Biochemist: The target is a putative thymidine kinase from Ixodidae ticks, or possibly one domain of it: MYREPKRWSLAFQTYVQLTMLQLHLAPVQSTVRLMERSLQSARYVFVENLLQSGLMDPLEHSILDQWFQWIVQNERVALDLVVYLRTEPEVAMERIRHRKRPEEDQISLAWLRQVHMLHDSWLLGRSQFPLPPRVLVIDANRDCIDVQHELTRRVPDVLKAGCVPATPWLGF

The starting antibody Fv, with heavy chain (HC) and light chain (LC) each numbered sequentially, is: VH: EVQLVESGGGLVQPGGSLRLSCAASGFTFSNAEMHWVRQAPGKGLEWVAYIHPYYEKIDYADSVKGRFTISADTSKNTAYLQMNSLRAEDTAVYYCSRTNPGNPYGDALDYWGQGTLVTVSS VL: DIQMTQSPSSLSASVGDRVTITCRASQAIESRLAWYQQKPGKAPKLLIYAASRLESGVPSRFSGSGSGTDFTLTISSLQPEDFATYYCQSYYDDRTFGQGTKVEIK

Predicted starting complex, target first:
Amino acid sequence: MYREPKRWSLAFQTYVQLTMLQLHLAPVQSTVRLMERSLQSARYVFVENLLQSGLMDPLEHSILDQWFQWIVQNERVALDLVVYLRTEPEVAMERIRHRKRPEEDQISLAWLRQVHMLHDSWLLGRSQFPLPPRVLVIDANRDCIDVQHELTRRVPDVLKAGCVPATPWLGF
Amino acid sequence: EVQLVESGGGLVQPGGSLRLSCAASGFTFSNAEMHWVRQAPGKGLEWVAYIHPYYEKIDYADSVKGRFTISADTSKNTAYLQMNSLRAEDTAVYYCSRTNPGNPYGDALDYWGQGTLVTVSS
Amino acid sequence: DIQMTQSPSSLSASVGDRVTITCRASQAIESRLAWYQQKPGKAPKLLIYAASRLESGVPSRFSGSGSGTDFTLTISSLQPEDFATYYCQSYYDDRTFGQGTKVEIK
């Protein structure tokens, strides 16, 4: 996709939209569905980034957005809670470099900044995009143990939602 | 389509000042790193400065620190390079460029303007 | 801080030749290296980013390789439109260009 983004971004993002819809609609044996990514995060962060960066034709973006709007109006894909693990781009880059995974040694700070800004815009209520009914923001700039402890303390709030939470994912 | 258009170049005496502009379109200006790169006649490329308008991050090459100031006006989608105390060695074509914030691997300079010539001569 | 040294400074080649240009960084820069093509009177054009990834619209005869300090740009079969000057650039911490390699018609 990123080799020829204007050639392939509609096709790729339409496929991502379908696969995310399938995950939202898959049968669940329990009362709560946990997801790493959502249809909404794909649209509001990753598709939006392609438009804002000049990598997607505005007409193709409009077509994809109209399909997204139809899906959210006609399918049971609403989010009840989003857990936003918020990390500053520079801290995220530092953690990527410390992990020393070869596939990650090329990750762009410019891209991390953009994805961070789009998550903040959506999940902190700074954009026109609909907020989930509940957003739980966790400061993930702290070390892993502190973040895990905060999540453990907040587990009762997640269970009280009685819903399928979706967490924004920074992957591609 | 992404476009970058430089303007403001010209002839100036040593010690003088000049302001370059880079008008951007086809992308969300505040979200991209904007860069100035210069090329002296018959020479290679030299990075000059960058700004990230949203995060307000700025840096300069040592050769221009204290003399050049980069800024941005997000309401006009325009980056500026204010060049003071100009010297003959500042004579160059000045290019505006950007990083690609939409590409996970996109820290390289993916779009360049046509360049604007600055000549510093007595 | 980071110095980028290209080799050779110039070369002459014929259409159809395989051309190799090298770039050496004065310190390790991971894979944070780009290659640019510049024709006379024109702005540079991005060819390769992240050492080995082709920019959109760049012909597949161009390839990049390397990591750390030693990097290579290869043109597998030189075409008439490929006669130009090529620059490498580090974007690790600072943004330093190599001195350039001019590719001319033999």

Structural biologist: All structures and binding changes here are computed, not measured.

Biochemist: The first round takes HC tyrosine 55 to phenylalanine and LC tyrosine 92 to phenylalanine. What happens?

Structural biologist: The pair is predicted to be harmless but no better, so the baseline stays. In CDR-H2, Phe55 gives up hydrogen bonds to target His116 and the Arg113 backbone, but packs against both, plus Pro89 and Met117, which may compensate. Either CDR-L3 ring only grazes target Arg97.

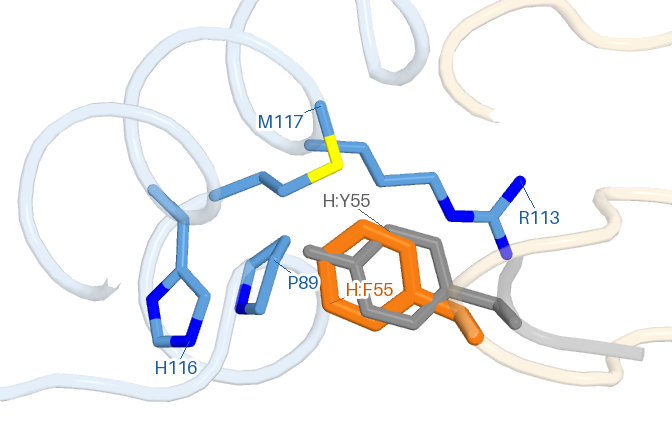
HC tyrosine 55 to phenylalanine near Pro89, Arg113, His116 and Met117, with the old side chain gray, the new orange and target residues blue. Only one of the repeated predictions is pictured each time, with dashes for its possible hydrogen bonds; a bond that most other predictions lack is treated as absent in the text.

Biochemist: HC asparagine 103 to methionine, with LC tyrosine 92 to aspartate?

Structural biologist: That is computed to be very unfavorable. Asn103 in CDR-H3 rests against target Tyr2, while the variant has no reliable placement. Either swap could be responsible.

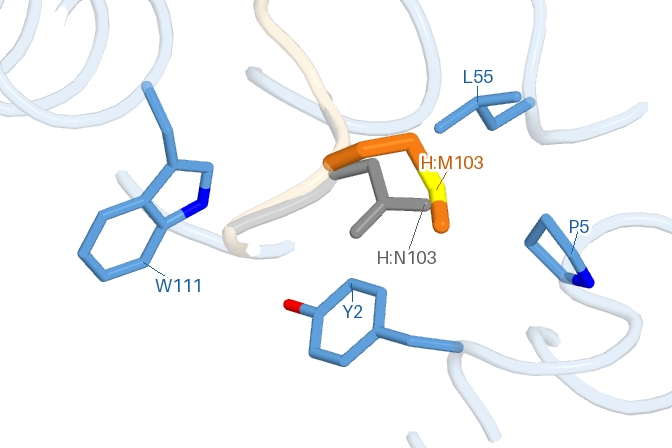
HC asparagine 103 to methionine near target Tyr2, Pro5, Leu55 and Trp111.

Biochemist: HC histidine 52 to aspartate?

Structural biologist: It is predicted to be very harmful. His52 in CDR-H2 lies against target Arg113. An acid might seem a natural partner, but the docking becomes uncertain, perhaps for want of the ring's packing.

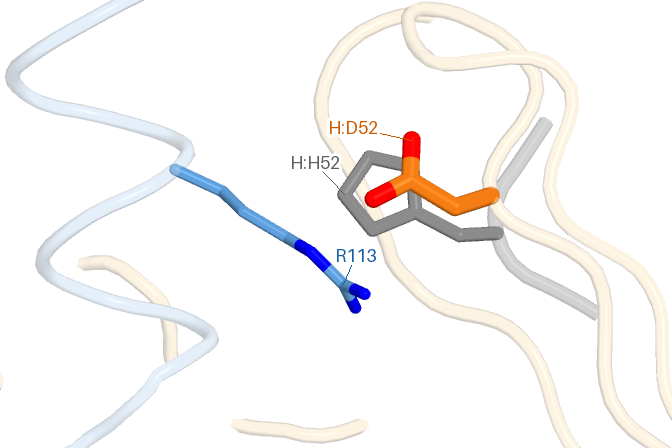
HC histidine 52 to aspartate beside target Arg113.

Biochemist: HC tyrosine 50 to leucine, plus LC glutamate 30 to arginine?

Structural biologist: Together they are computed to be favorable and become the baseline. In CDR-L1, Glu30 skims target Asp105, a like charge, whereas Arg30 forms a salt bridge with it. The LC Ala50 backbone also gains a hydrogen bond to target Gln106. HC Leu50 in CDR-H2 loses a marginal contact with Arg113. Charge pairing is a plausible cause, though neither swap is isolated.

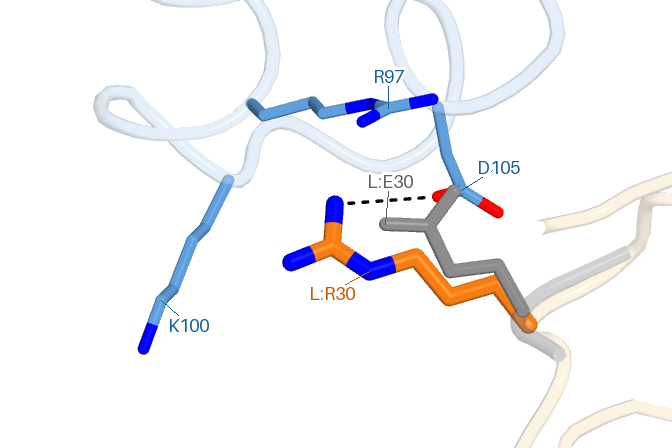
LC glutamate 30 to arginine near target Arg97, Lys100 and Asp105.

Biochemist: What about HC glutamate 56 to arginine and LC serine 52 to aspartate?

Structural biologist: These are predicted to be harmful. Neither CDR-H2 side chain engages the target steadily, and Asp52 in CDR-L2 adds only a faint touch on target Gln106. The contacts don't explain the loss.

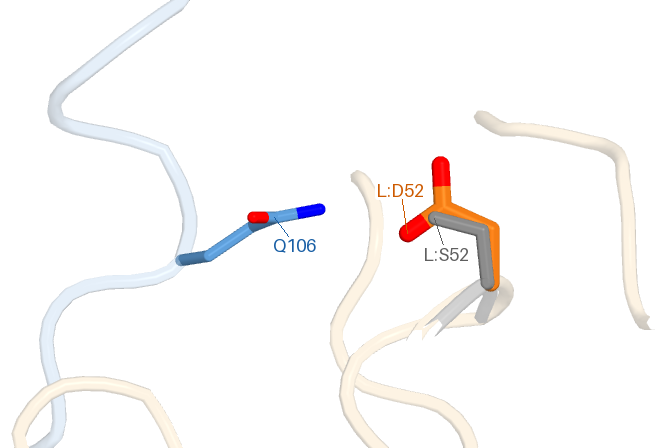
LC serine 52 to aspartate near target Gln106.

Biochemist: HC threonine 28 to aspartate and HC tyrosine 54 to proline?

Structural biologist: The result is computed to be strongly unfavorable, without a dependable binding geometry. Thr28 in CDR-H1 packs against target Gln52 and shares a backbone hydrogen bond with it, while Tyr54 covers target Met117. Proline removes that ring and may distort CDR-H2.

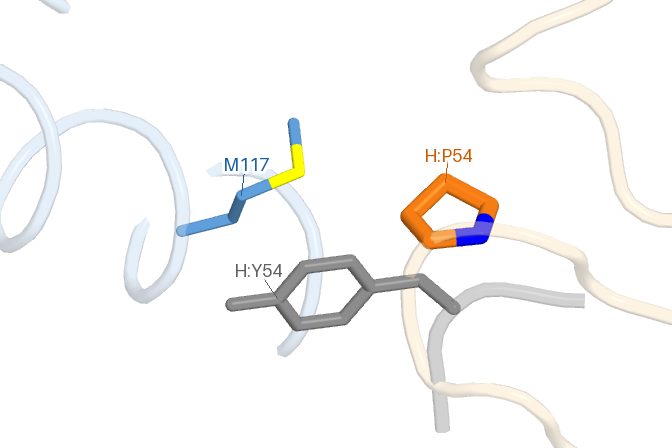
HC tyrosine 54 to proline beside target Met117.

Biochemist: In CDR-L2, LC arginine 53 to leucine and LC leucine 54 to glutamine?

Structural biologist: This round is predicted to be very harmful. Leucine cannot reproduce Arg53's hydrogen bond to target Gln106, which may contribute. Position 54 only brushes target Arg3 either way.

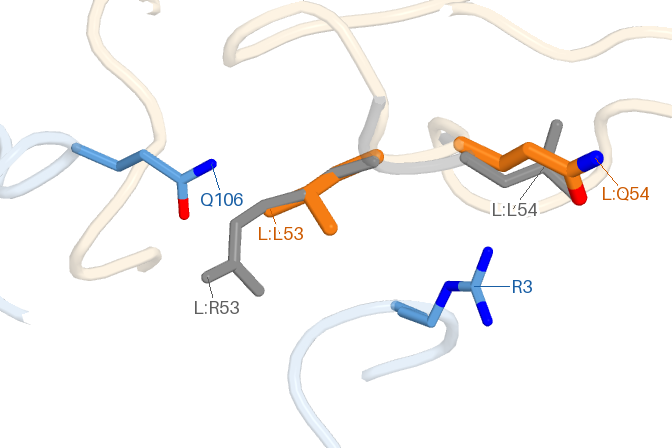
LC arginine 53 to leucine and leucine 54 to glutamine near target Arg3 and Gln106.

Biochemist: HC glutamate 33 to aspartate?

Structural biologist: Shortening this CDR-H1 acid is computed to be highly unfavorable. Both versions form a salt bridge with target Arg113, so the contacts offer no explanation.

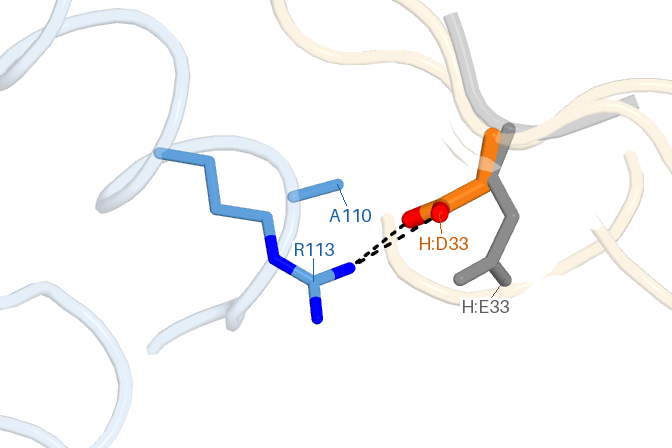
HC glutamate 33 to aspartate near target Ala110 and Arg113.

Biochemist: HC asparagine 31 to leucine?

Structural biologist: That swap is predicted to be severely harmful. Asn31 in CDR-H1 hydrogen-bonds to target Gln52 and Gln114 and packs against Met117. Leucine is similar in size but lacks the amide, probably why no convincing complex emerges.

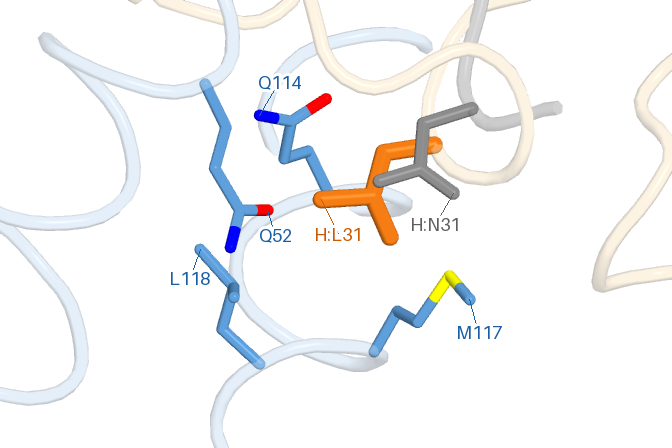
HC asparagine 31 to leucine near target Gln52, Gln114, Met117 and Leu118.

Biochemist: HC glycine 102 to glutamate, with HC tyrosine 105 to aspartate?

Structural biologist: They are computed to be very unfavorable, leaving the orientation unresolved. Gly102 hydrogen-bonds through its backbone to target Ser53, and Tyr105 lies against target Gln106 and Ile107. Two new acids may crowd CDR-H3 and bury charge, while a packing ring is lost.

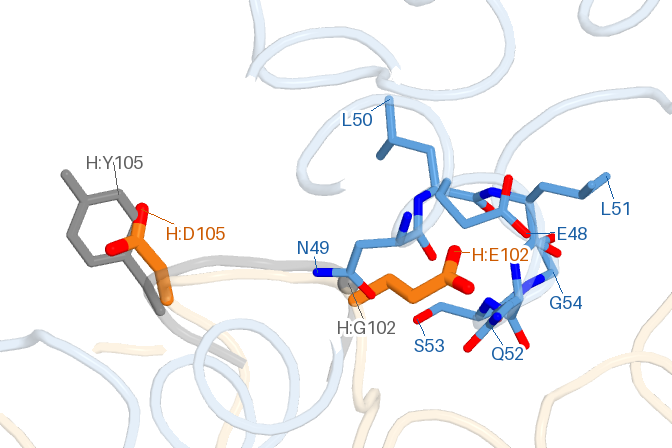
HC glycine 102 to glutamate and tyrosine 105 to aspartate, laid onto the earlier design's pose near target Glu48 through Gly54.

Biochemist: HC threonine 28 to phenylalanine and HC asparagine 100 to isoleucine?

Structural biologist: The combination is predicted to be very harmful, with no trustworthy placement. Thr28 meets target Gln52, and Asn100 in CDR-H3 meets target Leu55. These hydrophobic replacements may fit poorly, but their effects cannot be separated.

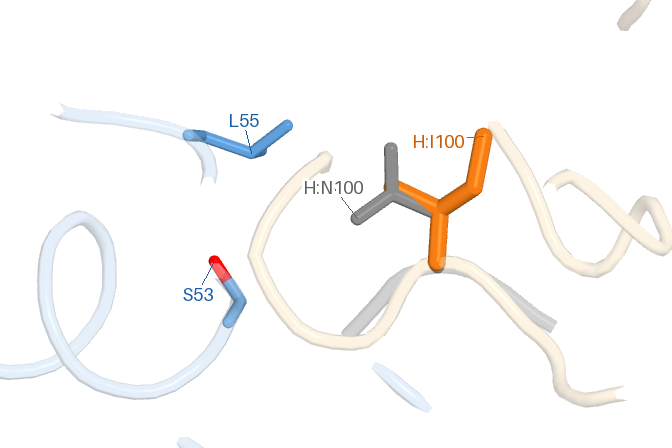
HC asparagine 100 to isoleucine near target Ser53 and Leu55.

Biochemist: LC arginine 53 to asparagine?

Structural biologist: It is computed to be unfavorable. Asn53 still hydrogen-bonds to target Gln106, and LC Ser31 gains a bond to target Asp105. Since leucine and asparagine both accompany losses, arginine's reach or charge may matter beyond that hydrogen bond.

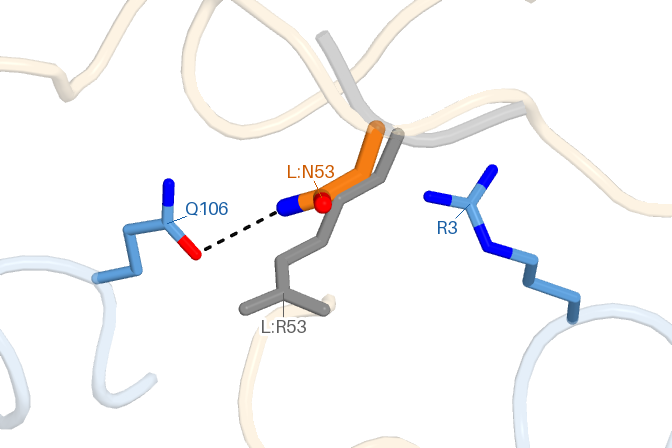
LC arginine 53 to asparagine near target Arg3 and Gln106.

Biochemist: HC methionine 34 to isoleucine?

Structural biologist: This one is predicted to be harmless, with no gain to carry forward. Neither side chain at this CDR-H1 position has a lasting target contact.

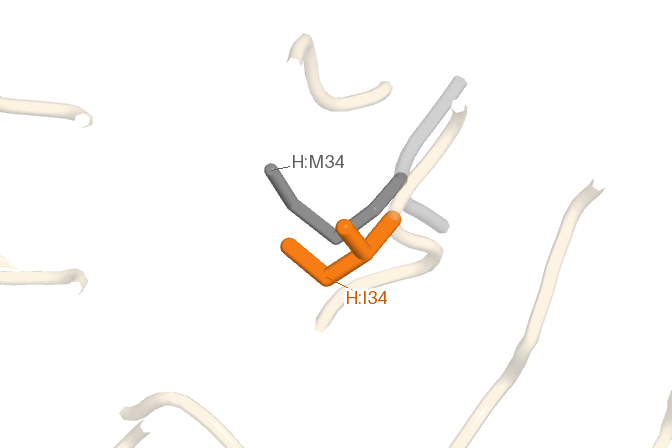
HC methionine 34 to isoleucine, with no target residue close enough to draw.

Biochemist: HC proline 101 to phenylalanine, plus LC serine 56 to threonine?

Structural biologist: The pair is predicted to be helpful, and the baseline takes both. In CDR-H3, Phe101 keeps the backbone hydrogen bond to target Asn49 and extends packing from Gln114 to Gln52, Ser53 and Ala110, apparently filling space between helices. In CDR-L2, Thr56 turns glancing contacts into packing against target Pro5 and a hydrogen bond to the Arg3 backbone. LC Ser31 gains a bond to Asp105, while HC Gly102 loses its bond to Ser53. Either swap could drive the gain.

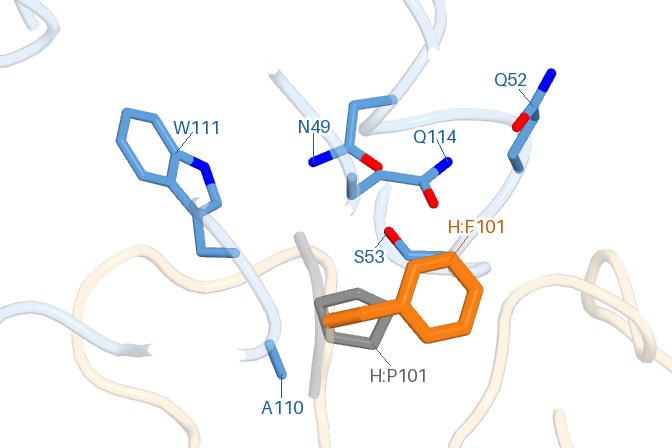
HC proline 101 to phenylalanine among target Asn49, Gln52, Ser53, Ala110, Trp111 and Gln114.

Biochemist: And HC histidine 52 to aspartate on this baseline?

Structural biologist: Here it is computed to be unfavorable, though less severely than before. His52 only grazes target Met117. Asp52 makes a salt bridge with Arg113, but HC Tyr55 stops packing against Met117. Both rounds suggest histidine supports the local fit better.

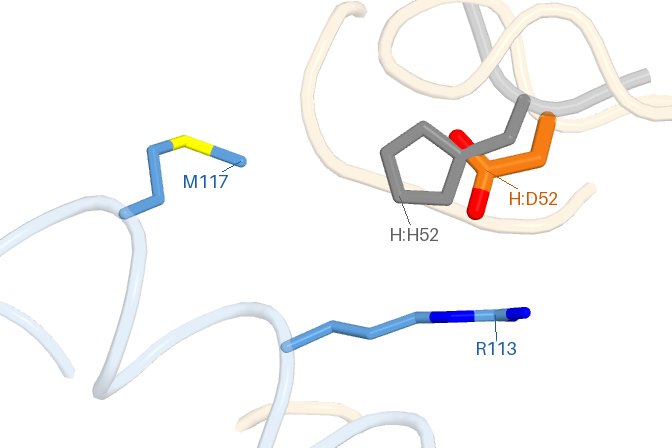
HC histidine 52 to aspartate near target Arg113 and Met117.

Biochemist: HC aspartate 107 to threonine, with LC arginine 32 to glutamate?

Structural biologist: That is predicted to be harmful. In CDR-H3, Thr107 still bonds to target Ser108 but loses the backbones of Leu109 and Ala110, at the start of a helix, where an acid fits well. In CDR-L1, Glu32 trades packing against target Met93 and bonds to the Asp105 and Ile107 backbones for a salt bridge with Arg97. LC Tyr92 and Arg30 also approach Arg97, the latter with a like charge. The lost bonds seem to outweigh the gains.

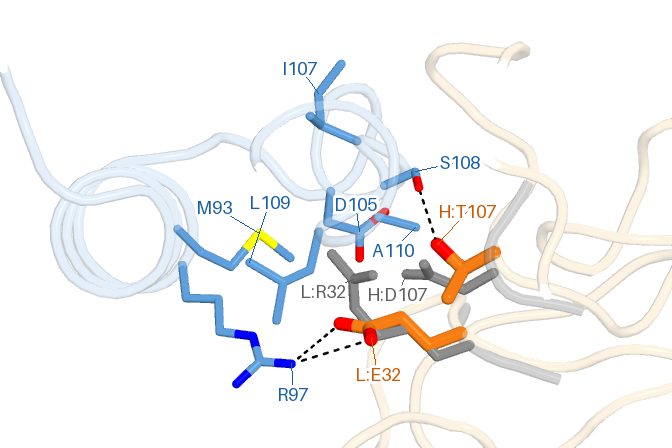
HC aspartate 107 to threonine and LC arginine 32 to glutamate near target Met93, Arg97, Asp105 and Ile107 through Ala110.

Biochemist: LC tyrosine 49 to asparagine?

Structural biologist: This framework swap is computed to be favorable and joins the baseline. Tyr49 skims target Tyr2, and Asn49 has no steady contact, so the effect looks indirect. The HC Gly106 backbone and LC Ser52 gain hydrogen bonds to target Gln106, perhaps because the smaller residue lets the loops settle. That comes despite Arg113 losing its bonds to HC Glu33 and Tyr55, and LC Arg30 losing a bond to the Arg97 backbone while sitting near its positive charge.

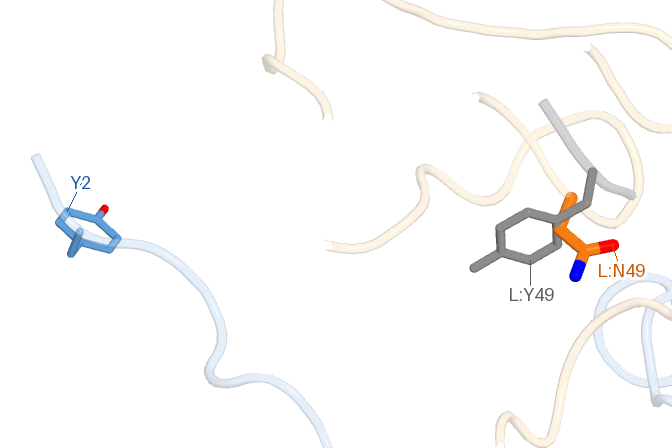
LC tyrosine 49 to asparagine near target Tyr2.

Biochemist: Which design is best overall?

Structural biologist: The one carrying HC Leu50 and Phe101 with LC Arg30, Asn49 and Thr56. It is predicted to be far better than the start, with moderate confidence in its interface: VH: EVQLVESGGGLVQPGGSLRLSCAASGFTFSNAEMHWVRQAPGKGLEWVALIHPYYEKIDYADSVKGRFTISADTSKNTAYLQMNSLRAEDTAVYYCSRTNFGNPYGDALDYWGQGTLVTVSS VL: DIQMTQSPSSLSASVGDRVTITCRASQAIRSRLAWYQQKPGKAPKLLINAASRLETGVPSRFSGSGSGTDFTLTISSLQPEDFATYYCQSYYDDRTFGQGTKVEIK

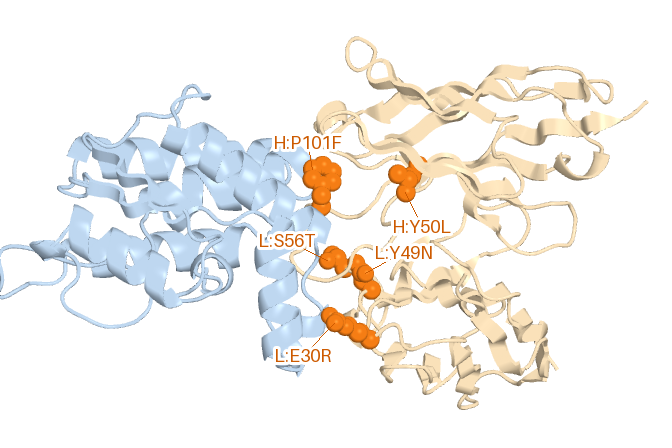
The final complex, target pale blue and binder pale orange, with side chains that differ from the start as orange spheres.

Biochemist: So what does this target want?

Structural biologist: The predictions favor hydrogen-bonding partners along target Asp105 to Ala110: an acid at HC 107, the HC Pro104 and Gly106 backbones, serines at LC 31 and 52, and a long, basic side chain at LC 53. Around target Gln52, Gln114 and Met117, they favor an amide at HC 31 and aromatic rings at HC 54, 55 and 101, though the support for those rings comes from paired swaps.

They argue against making HC Asn31 hydrophobic, shortening HC Glu33, replacing HC His52 with aspartate, or putting acids at HC 102 and 105 together. A bulky ring at LC 49 is disfavored relative to asparagine. A new salt bridge alone is no guarantee of a predicted gain, especially when it costs packing or backbone hydrogen bonds.